# A minibinder against a fungal osmotin

The binder covers a surface made mostly of loops, rich in serine and threonine, with a few aromatic side chains and some adjoining strand residues. This surface belongs to osmotin, a thaumatin-like protein from Basidiobolus meristosporus CBS 931.73.

Target sequence: MVYFSQIVAYLLASAYTVSLAPVELAETAPGSHAITFVNRCTHNIWLAALTTTSEPSLPANGGLLPAGNSHVLSVEAGWQGRFWGRTDCNFGAKNTTSNTACLTGDCGSGQEYCGKATGQPPASLAEFKFNGHSNLDFYDISLVDGYNLPITIQPHSKSENGTAYTCTSPSIKNDINLVCPPELQKKDSTGRVIGCNSGCVALGTPELCCSGAHSTPQTCGPSSYSKIFKDACPDCYSYAYDDSSSTFTCSGDYTIQFC

Starting binder, a helical design of 82 residues: FKWPYEVYKGAAEDYGPEELAERIKNSTKEEFEELKKRVIEKSPKFRELAKKYGANPERAMDFFYGIFKVHGVTAKEFLKNR

The two are predicted to dock like this:
Amino acid sequence: MVYFSQIVAYLLASAYTVSLAPVELAETAPGSHAITFVNRCTHNIWLAALTTTSEPSLPANGGLLPAGNSHVLSVEAGWQGRFWGRTDCNFGAKNTTSNTACLTGDCGSGQEYCGKATGQPPASLAEFKFNGHSNLDFYDISLVDGYNLPITIQPHSKSENGTAYTCTSPSIKNDINLVCPPELQKKDSTGRVIGCNSGCVALGTPELCCSGAHSTPQTCGPSSYSKIFKDACPDCYSYAYDDSSSTFTCSGDYTIQFC
Amino acid sequence: FKWPYEVYKGAAEDYGPEELAERIKNSTKEEFEELKKRVIEKSPKFRELAKKYGANPERAMDFFYGIFKVHGVTAKEFLKNR
């Protein structure tokens, strides 16, 4: 049994400050997040990321992820941004006027690392705010810019007994390209559907983009186009104001699985 | 990401935000399911705000269970700067 006076001193010090307990470990816990990317597709993808705040940044924001492979990225506490997969990339010498290196999700860099450019739609997005409000991680899958790959976000921490939106796993379960209406389809040179644009991306109207006179939740609601995405992924953002069915909270580490 | 705060204020119409969060925190899952039904039934403002923000009231209550019971966030912290 520890001496009574020593126990009391530790308890009082711990109650007053969070960092001084007998634990230099408590004072040095940096709170980083391990993000494991898993490619379960039958084809290669090229990872991409955009940091949406000035700090912190990522140590790397792109790279090849071969079919069946995984990659772990360490992300600093407080990071906010989005991850996606690029498809059908060719980073060789440019010989076309398009200058687009990847057929979906291209980040405009012409190389495996992305710059500060947003991914060219269509692209399914995994979005995070680590250590946000109340020191919680916020995450979602967004189809507001359309779809190119199925995504699952799986927190490593789990909440027992099926609490919705808390450490649970949003997932695009079906290939949306199979139900993509022709006016939204992105095709490759052989005519194969390789992505499905959102109504906003394909048509550009203020009602579909939630812009101009339609720039509030009261003036911009779901559409027949957003319903296609929402039916395929009830837990995903299908349009700009889809917050209440599409945002999740957890803490810790995550797996982002493609396919 | 704005809906949870306004919608929670509506859900807390009868109890007030601190009391509702405390009841959620102290509930068993069975007690919470009964509290959820009661809050939805007794608060037209909650149902209207949920509809306004495109939220299902039952899913909104489940989100609040995650916040106040599972994560242990207080109502004061949850509504800070909102």
């Amino acid at each position: 049994m520890v001496y009574f006076s020593q126990i009391v001193a530790y308890l009082l010090a711990s109650a007053y400050t969070v960092s001084l307990a007998p634990v230099e470990l408590a004072e040095t816990a940096p709170g980083s997040h391990a993000i494991t990317f898993v490619n379960r597709c039958t084809h290669n993808i090229w990872l991409a990321a955009l940091t949406t705040t000035s700090e912190p940044s990522l140590p790397a924001n792109g790279g090849l992820l071969p079919a069946g492979n995984s990659h772990v990225l360490s992300v600093e506490a407080g990071w906010q941004g989005r991850f996606w997969g690029r498809t059908d990339c060719n980073f060789g010498a440019k010989n076309t006027t398009s200058n687009t290196a990847c057929l979906t999700g291209d980040c405009g860099s012409g190389q495996e690392y992305c710059g500060k450019a947003t991914g060219q739609p269509p692209a399914s997005l995994a979005e995070f705010k680590f250590n946000g409000h109340s020191n919680l991680d916020f995450y979602d899958i967004s189809l507001v810019d359309g779809y190119n790959l199925p995504i699952t976000i799986q927190p490593h921490s789990k909440s027992e007994n099926g609490t919705a939106y808390t450490c649970t796993s949003p997932s695009i379960k079906n290939d949306i390209n199979l139900v993509c209406p022709p006016e939204l389809q992105k095709k490759d040179s052989t005519g194969r559907v390789i992505g499905c644009n959102s109504g906003c991306v394909a048509l550009g109207t203020p009602e579909l983009c939630c812009s101009g006179a339609h720039s509030t939740p009261q003036t911009c609601g779901p559409s027949s186009y957003s319903k296609i995405f929402k039916d395929a992924c009830p837990d995903c953002y299908s349009y700009a104001y889809d917050d209440s069915s599409s945002t999740f909270t957890c803490s810790g580490d995550y797996t982002i699985q493609f396919c | 990401f704005k809906w949870p705060y306004e919608v929670y204020k509506g859900a807390a119409e009868d109890y007030g935000p601190e009391e509702l969060a405390e009841r959620i925190k102290n509930s068993t899952k069975e007690e919470f399911e009964e509290l959820k039904k009661r809050v939805i039934e007794k608060s037209p403002k909650f149902r209207e705000l949920a509809k306004k923000y495109g939220a299902n009231p039952e899913r909104a209550m489940d989100f609040f269970y995650g916040i106040f019971k599972v994560h242990g966030v207080t109502a004061k912290e949850f509504l800070k700067n909102r």

All structures and binding effects here are computed predictions, not measurements. Each step edits the baseline, meaning the best design so far.

## The first helix and other contact points

Binder P4, in helix 1, has no steady target contact. Does the P4L variant bind less well than the baseline? Yes, it is predicted to, so proline stays. Leucine reaches target H133, but binder Y5 loses that contact and binder G54 loses its hydrogen bond to target S244, possibly a poor trade.

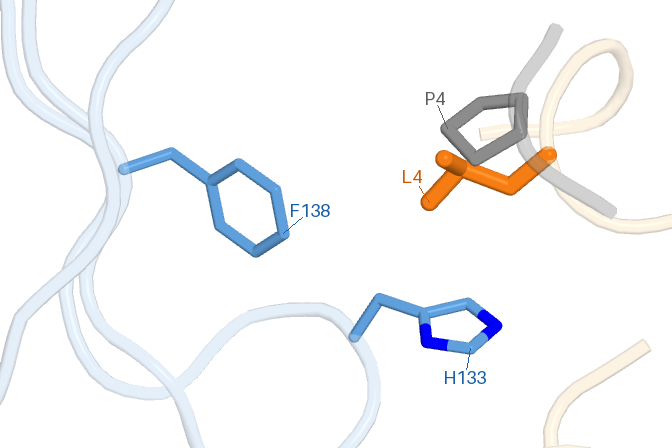
P4L near target H133 and F138, with the old binder overlaid on the new pose (old side chain gray, new orange, target residues blue). Each close-up shows one of several predicted models, with close polar atoms joined by dashes; the discussion ignores those that don't recur across predictions.

Binder F1 rests on target F138 and T247, R59 hydrogen-bonds to target Y165, and E77 touches target S134. Is the effect of F1M, R59E and E77P on affinity positive, negative or null? Strongly negative in the prediction. No reliable complex emerges. Reversing a charge or putting proline in a helix could be responsible.

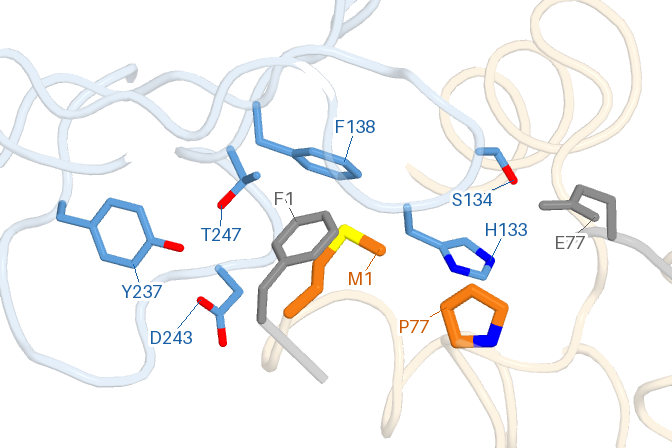
F1M and E77P with target H133, S134, F138, Y237, D243 and T247.

Binder Y5 leans on target H133. Could Y5F, paired with F1M beside target F138 and T247, weaken the interaction? Unlikely; the pair is predicted to strengthen it and joins the baseline. Both side chains keep their partners, while binder R59 gains target S245 and binder D62 gains target Y165. Closer seating of helix 5 may explain the gain, though neither edit is tested alone.

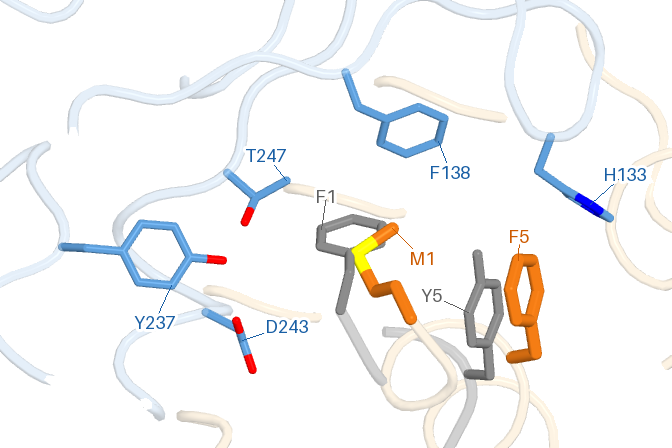
F1M and Y5F with target H133, F138, Y237, D243 and T247.

## Helix 5 and its flanks

Binder F63 lies against target T249, while binder N81 has no steady partner. Is it true that F63I with N81T leaves binding about equal? No, predicted binding is worse, and the baseline stands. Isoleucine meets target Y165 and S245 instead, and the binder shifts, perhaps because the smaller, branched side chain seats differently.

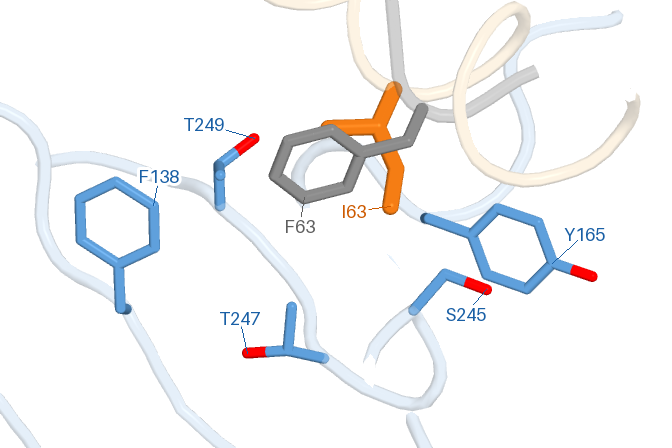
F63I with target F138, Y165, S245, T247 and T249.

Binder K52 contacts target Q218, A55 grazes target S244, and R59 hydrogen-bonds to target Y165. Do K52E, A55P and R59M together hurt binding? Yes, they are expected to. Glutamate adds a hydrogen bond to target Q218, but methionine cannot replace arginine's bond, and binder N56 loses its bond to target S244. These losses may outweigh the gain.

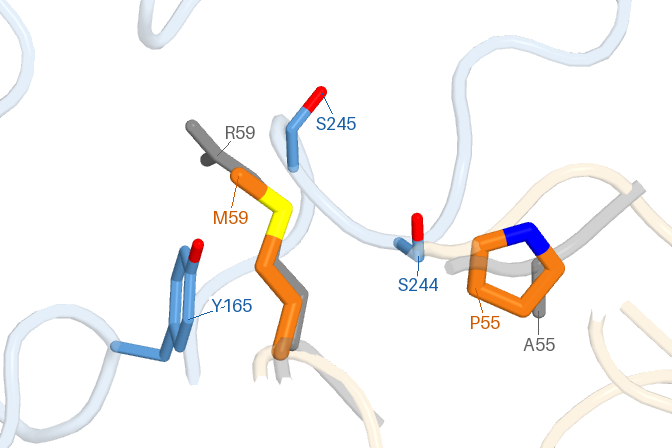
R59M and A55P with target Y165, S244 and S245.

Binder N81 sits in a loop with no lasting target contact. Does N81T alone bind less well than the baseline? Yes, computed binding is weaker. Threonine finds no partner either, so the contacts do not explain this.

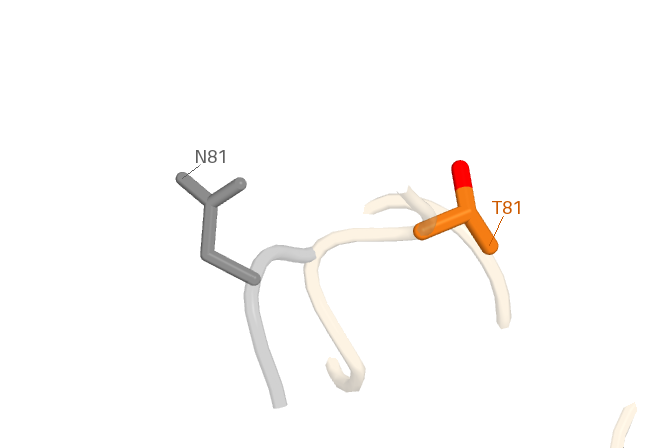
N81T, with the old binder overlaid on the new pose and no target residue near enough to draw.

Binder F5 touches target H133, K51 brushes target Q218, and F63 meets target T249. Is the effect of F5Y, K51E and F63L positive, negative or null? Sharply negative, by prediction. The binder cannot be placed with confidence. Losing the ring at position 63 may contribute, but the edits cannot be separated.

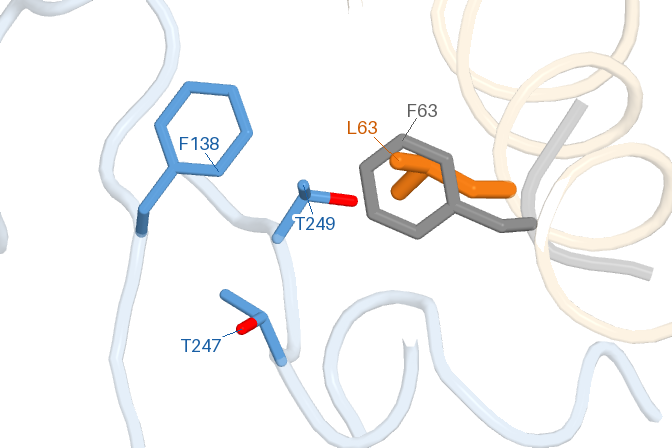
F63L with target F138, T247 and T249.

Binder H71 nestles among target L136, T166, T249 and C250 and hydrogen-bonds to T249; binder F32 and E58 lack steady contacts. Could F32Y, E58H and H71I weaken the interaction? Yes, the predicted loss is large. No dependable pose remains. H71I is the natural suspect, since isoleucine's side chain cannot hydrogen-bond, although the other edits may matter.

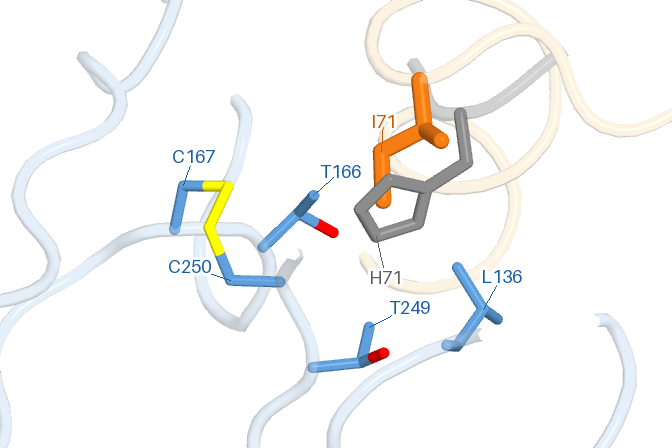
H71I with target L136, T166, C167, T249 and C250.

F63T puts a small polar side chain where the binder's ring meets target T249. Is it true that binding stays about equal? No, modelled binding is far worse. The complex has no convincing arrangement, perhaps because threonine fills too little space.

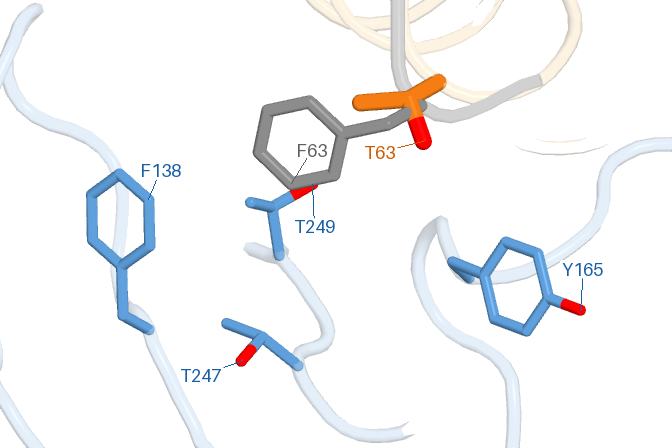
F63T with target F138, Y165, T247 and T249.

Binder K80, in helix 6, only skims target H133. Does K80T hurt binding? Yes, badly, according to the prediction. Threonine has no steady partner, and binder D62 and E77 lose target Y165 and S134, respectively. So faint an original contact suggests an indirect effect, possibly threonine's poorer fit to a helix.

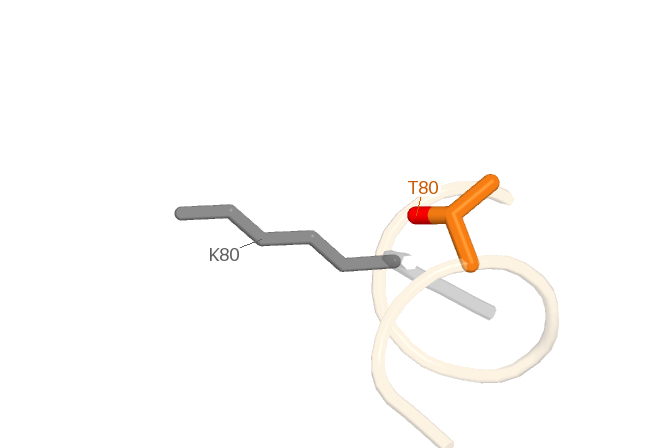
K80T, with no target residue near enough to draw.

F63Q replaces the binder's ring on target T249 with a flexible amide. Does this variant bind less well than the baseline? Yes, it is predicted to. Glutamine touches target Y165 and hydrogen-bonds to the backbone of target T247, which apparently does not repay the lost nonpolar packing.

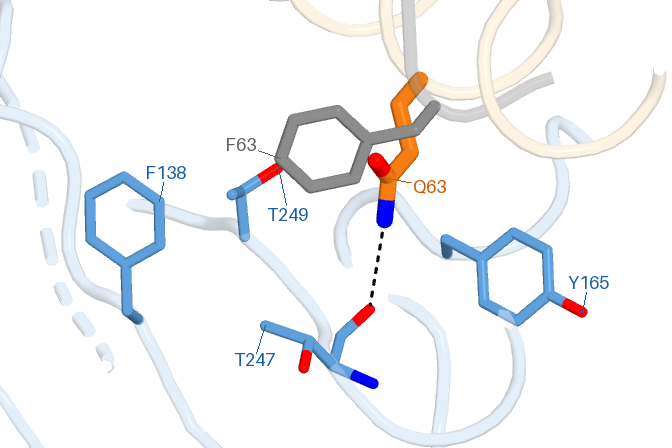
F63Q with target F138, Y165, T247 and T249.

Binder F63 and V73 rest on target T249 and S134, respectively. Is the effect of F63L with V73A positive, negative or null? Heavily negative in the model. No trustworthy pose is found; trimming two nonpolar contacts at once may remove too much support.

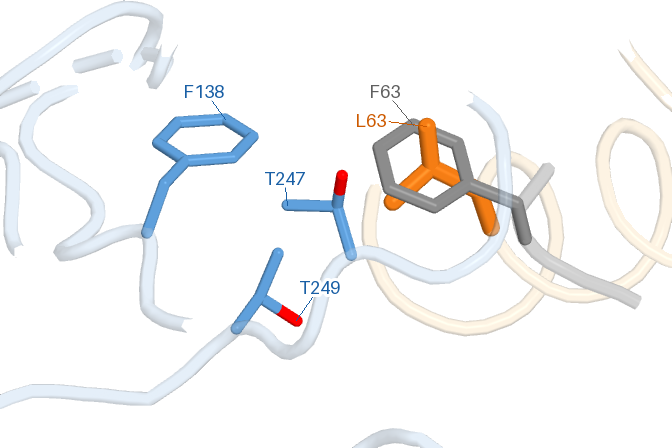
F63L with target F138, T247 and T249.

## Around target H133

Binder P4 and N81 still lack steady partners, and F63 still meets target T249. Could P4L, F63I and N81T together weaken the interaction? Unlikely; they are predicted to strengthen it, and all three enter the baseline. L4 covers target H133 and F138, I63 meets target S245, and T81 touches target H133 and forms a backbone hydrogen bond to it. The backbones of binder Y53 and G54 also bond to target S244.

Only P4L separates this variant from the unfavorable F63I and N81T pair, so leucine helps here despite faring worse in the starting design. Plausibly, the combination lets both ends of the binder close around target H133.

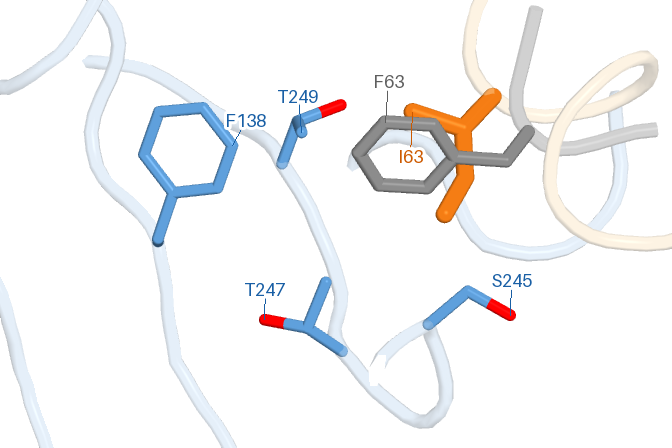
F63I with target F138, S245, T247 and T249.

Binder F5 now only grazes target H133. Is it true that F5Y, restoring the original tyrosine, leaves binding about equal? No, predicted binding improves, and the edit is kept. Tyrosine's contact is just as faint, but binder I63 gains target Y165, suggesting a subtle reseating.

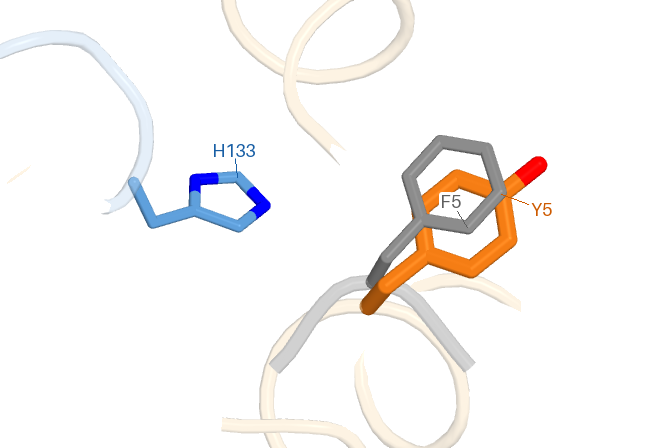
F5Y with target H133.

## The whole interface

The best design carries F1M, P4L, F63I and N81T. Its modelled interface is confident, and it is predicted to bind far better than the start.

Final sequence: MKWLYEVYKGAAEDYGPEELAERIKNSTKEEFEELKKRVIEKSPKFRELAKKYGANPERAMDIFYGIFKVHGVTAKEFLKTR

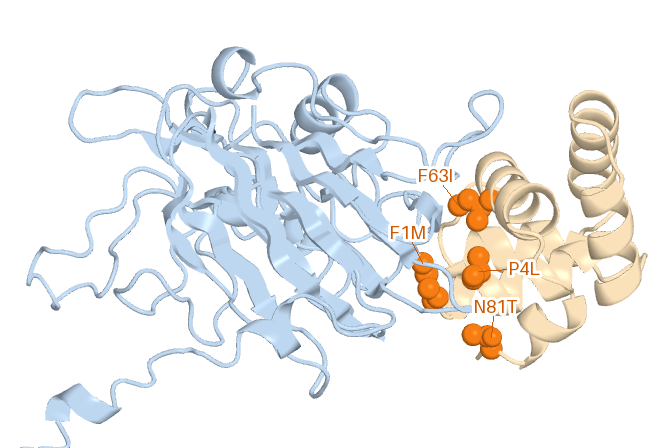
The final complex, with the target pale blue, the binder pale orange and side chains that differ from the start as orange spheres.

The predictions favor nonpolar side chains at binder positions 1 and 4 against target F138, with L4 and T81 sharing target H133. In helix 5, they favor hydrogen-bonding anchors: R59 bonds to target Y165 and forms a salt bridge with target D235, while H71 bonds to target T249. The binder's backbone from positions 51 to 56 engages target Q218, D243 and S244.

Binder position 63 suits phenylalanine, or isoleucine when accompanied by L4 and T81, and in that combination position 5 prefers tyrosine to phenylalanine. The predictions argue against threonine or glutamine at 63 and against K80T. Replacing R59 or H71, or using leucine at 63, also looks risky, though these edits appear only alongside others.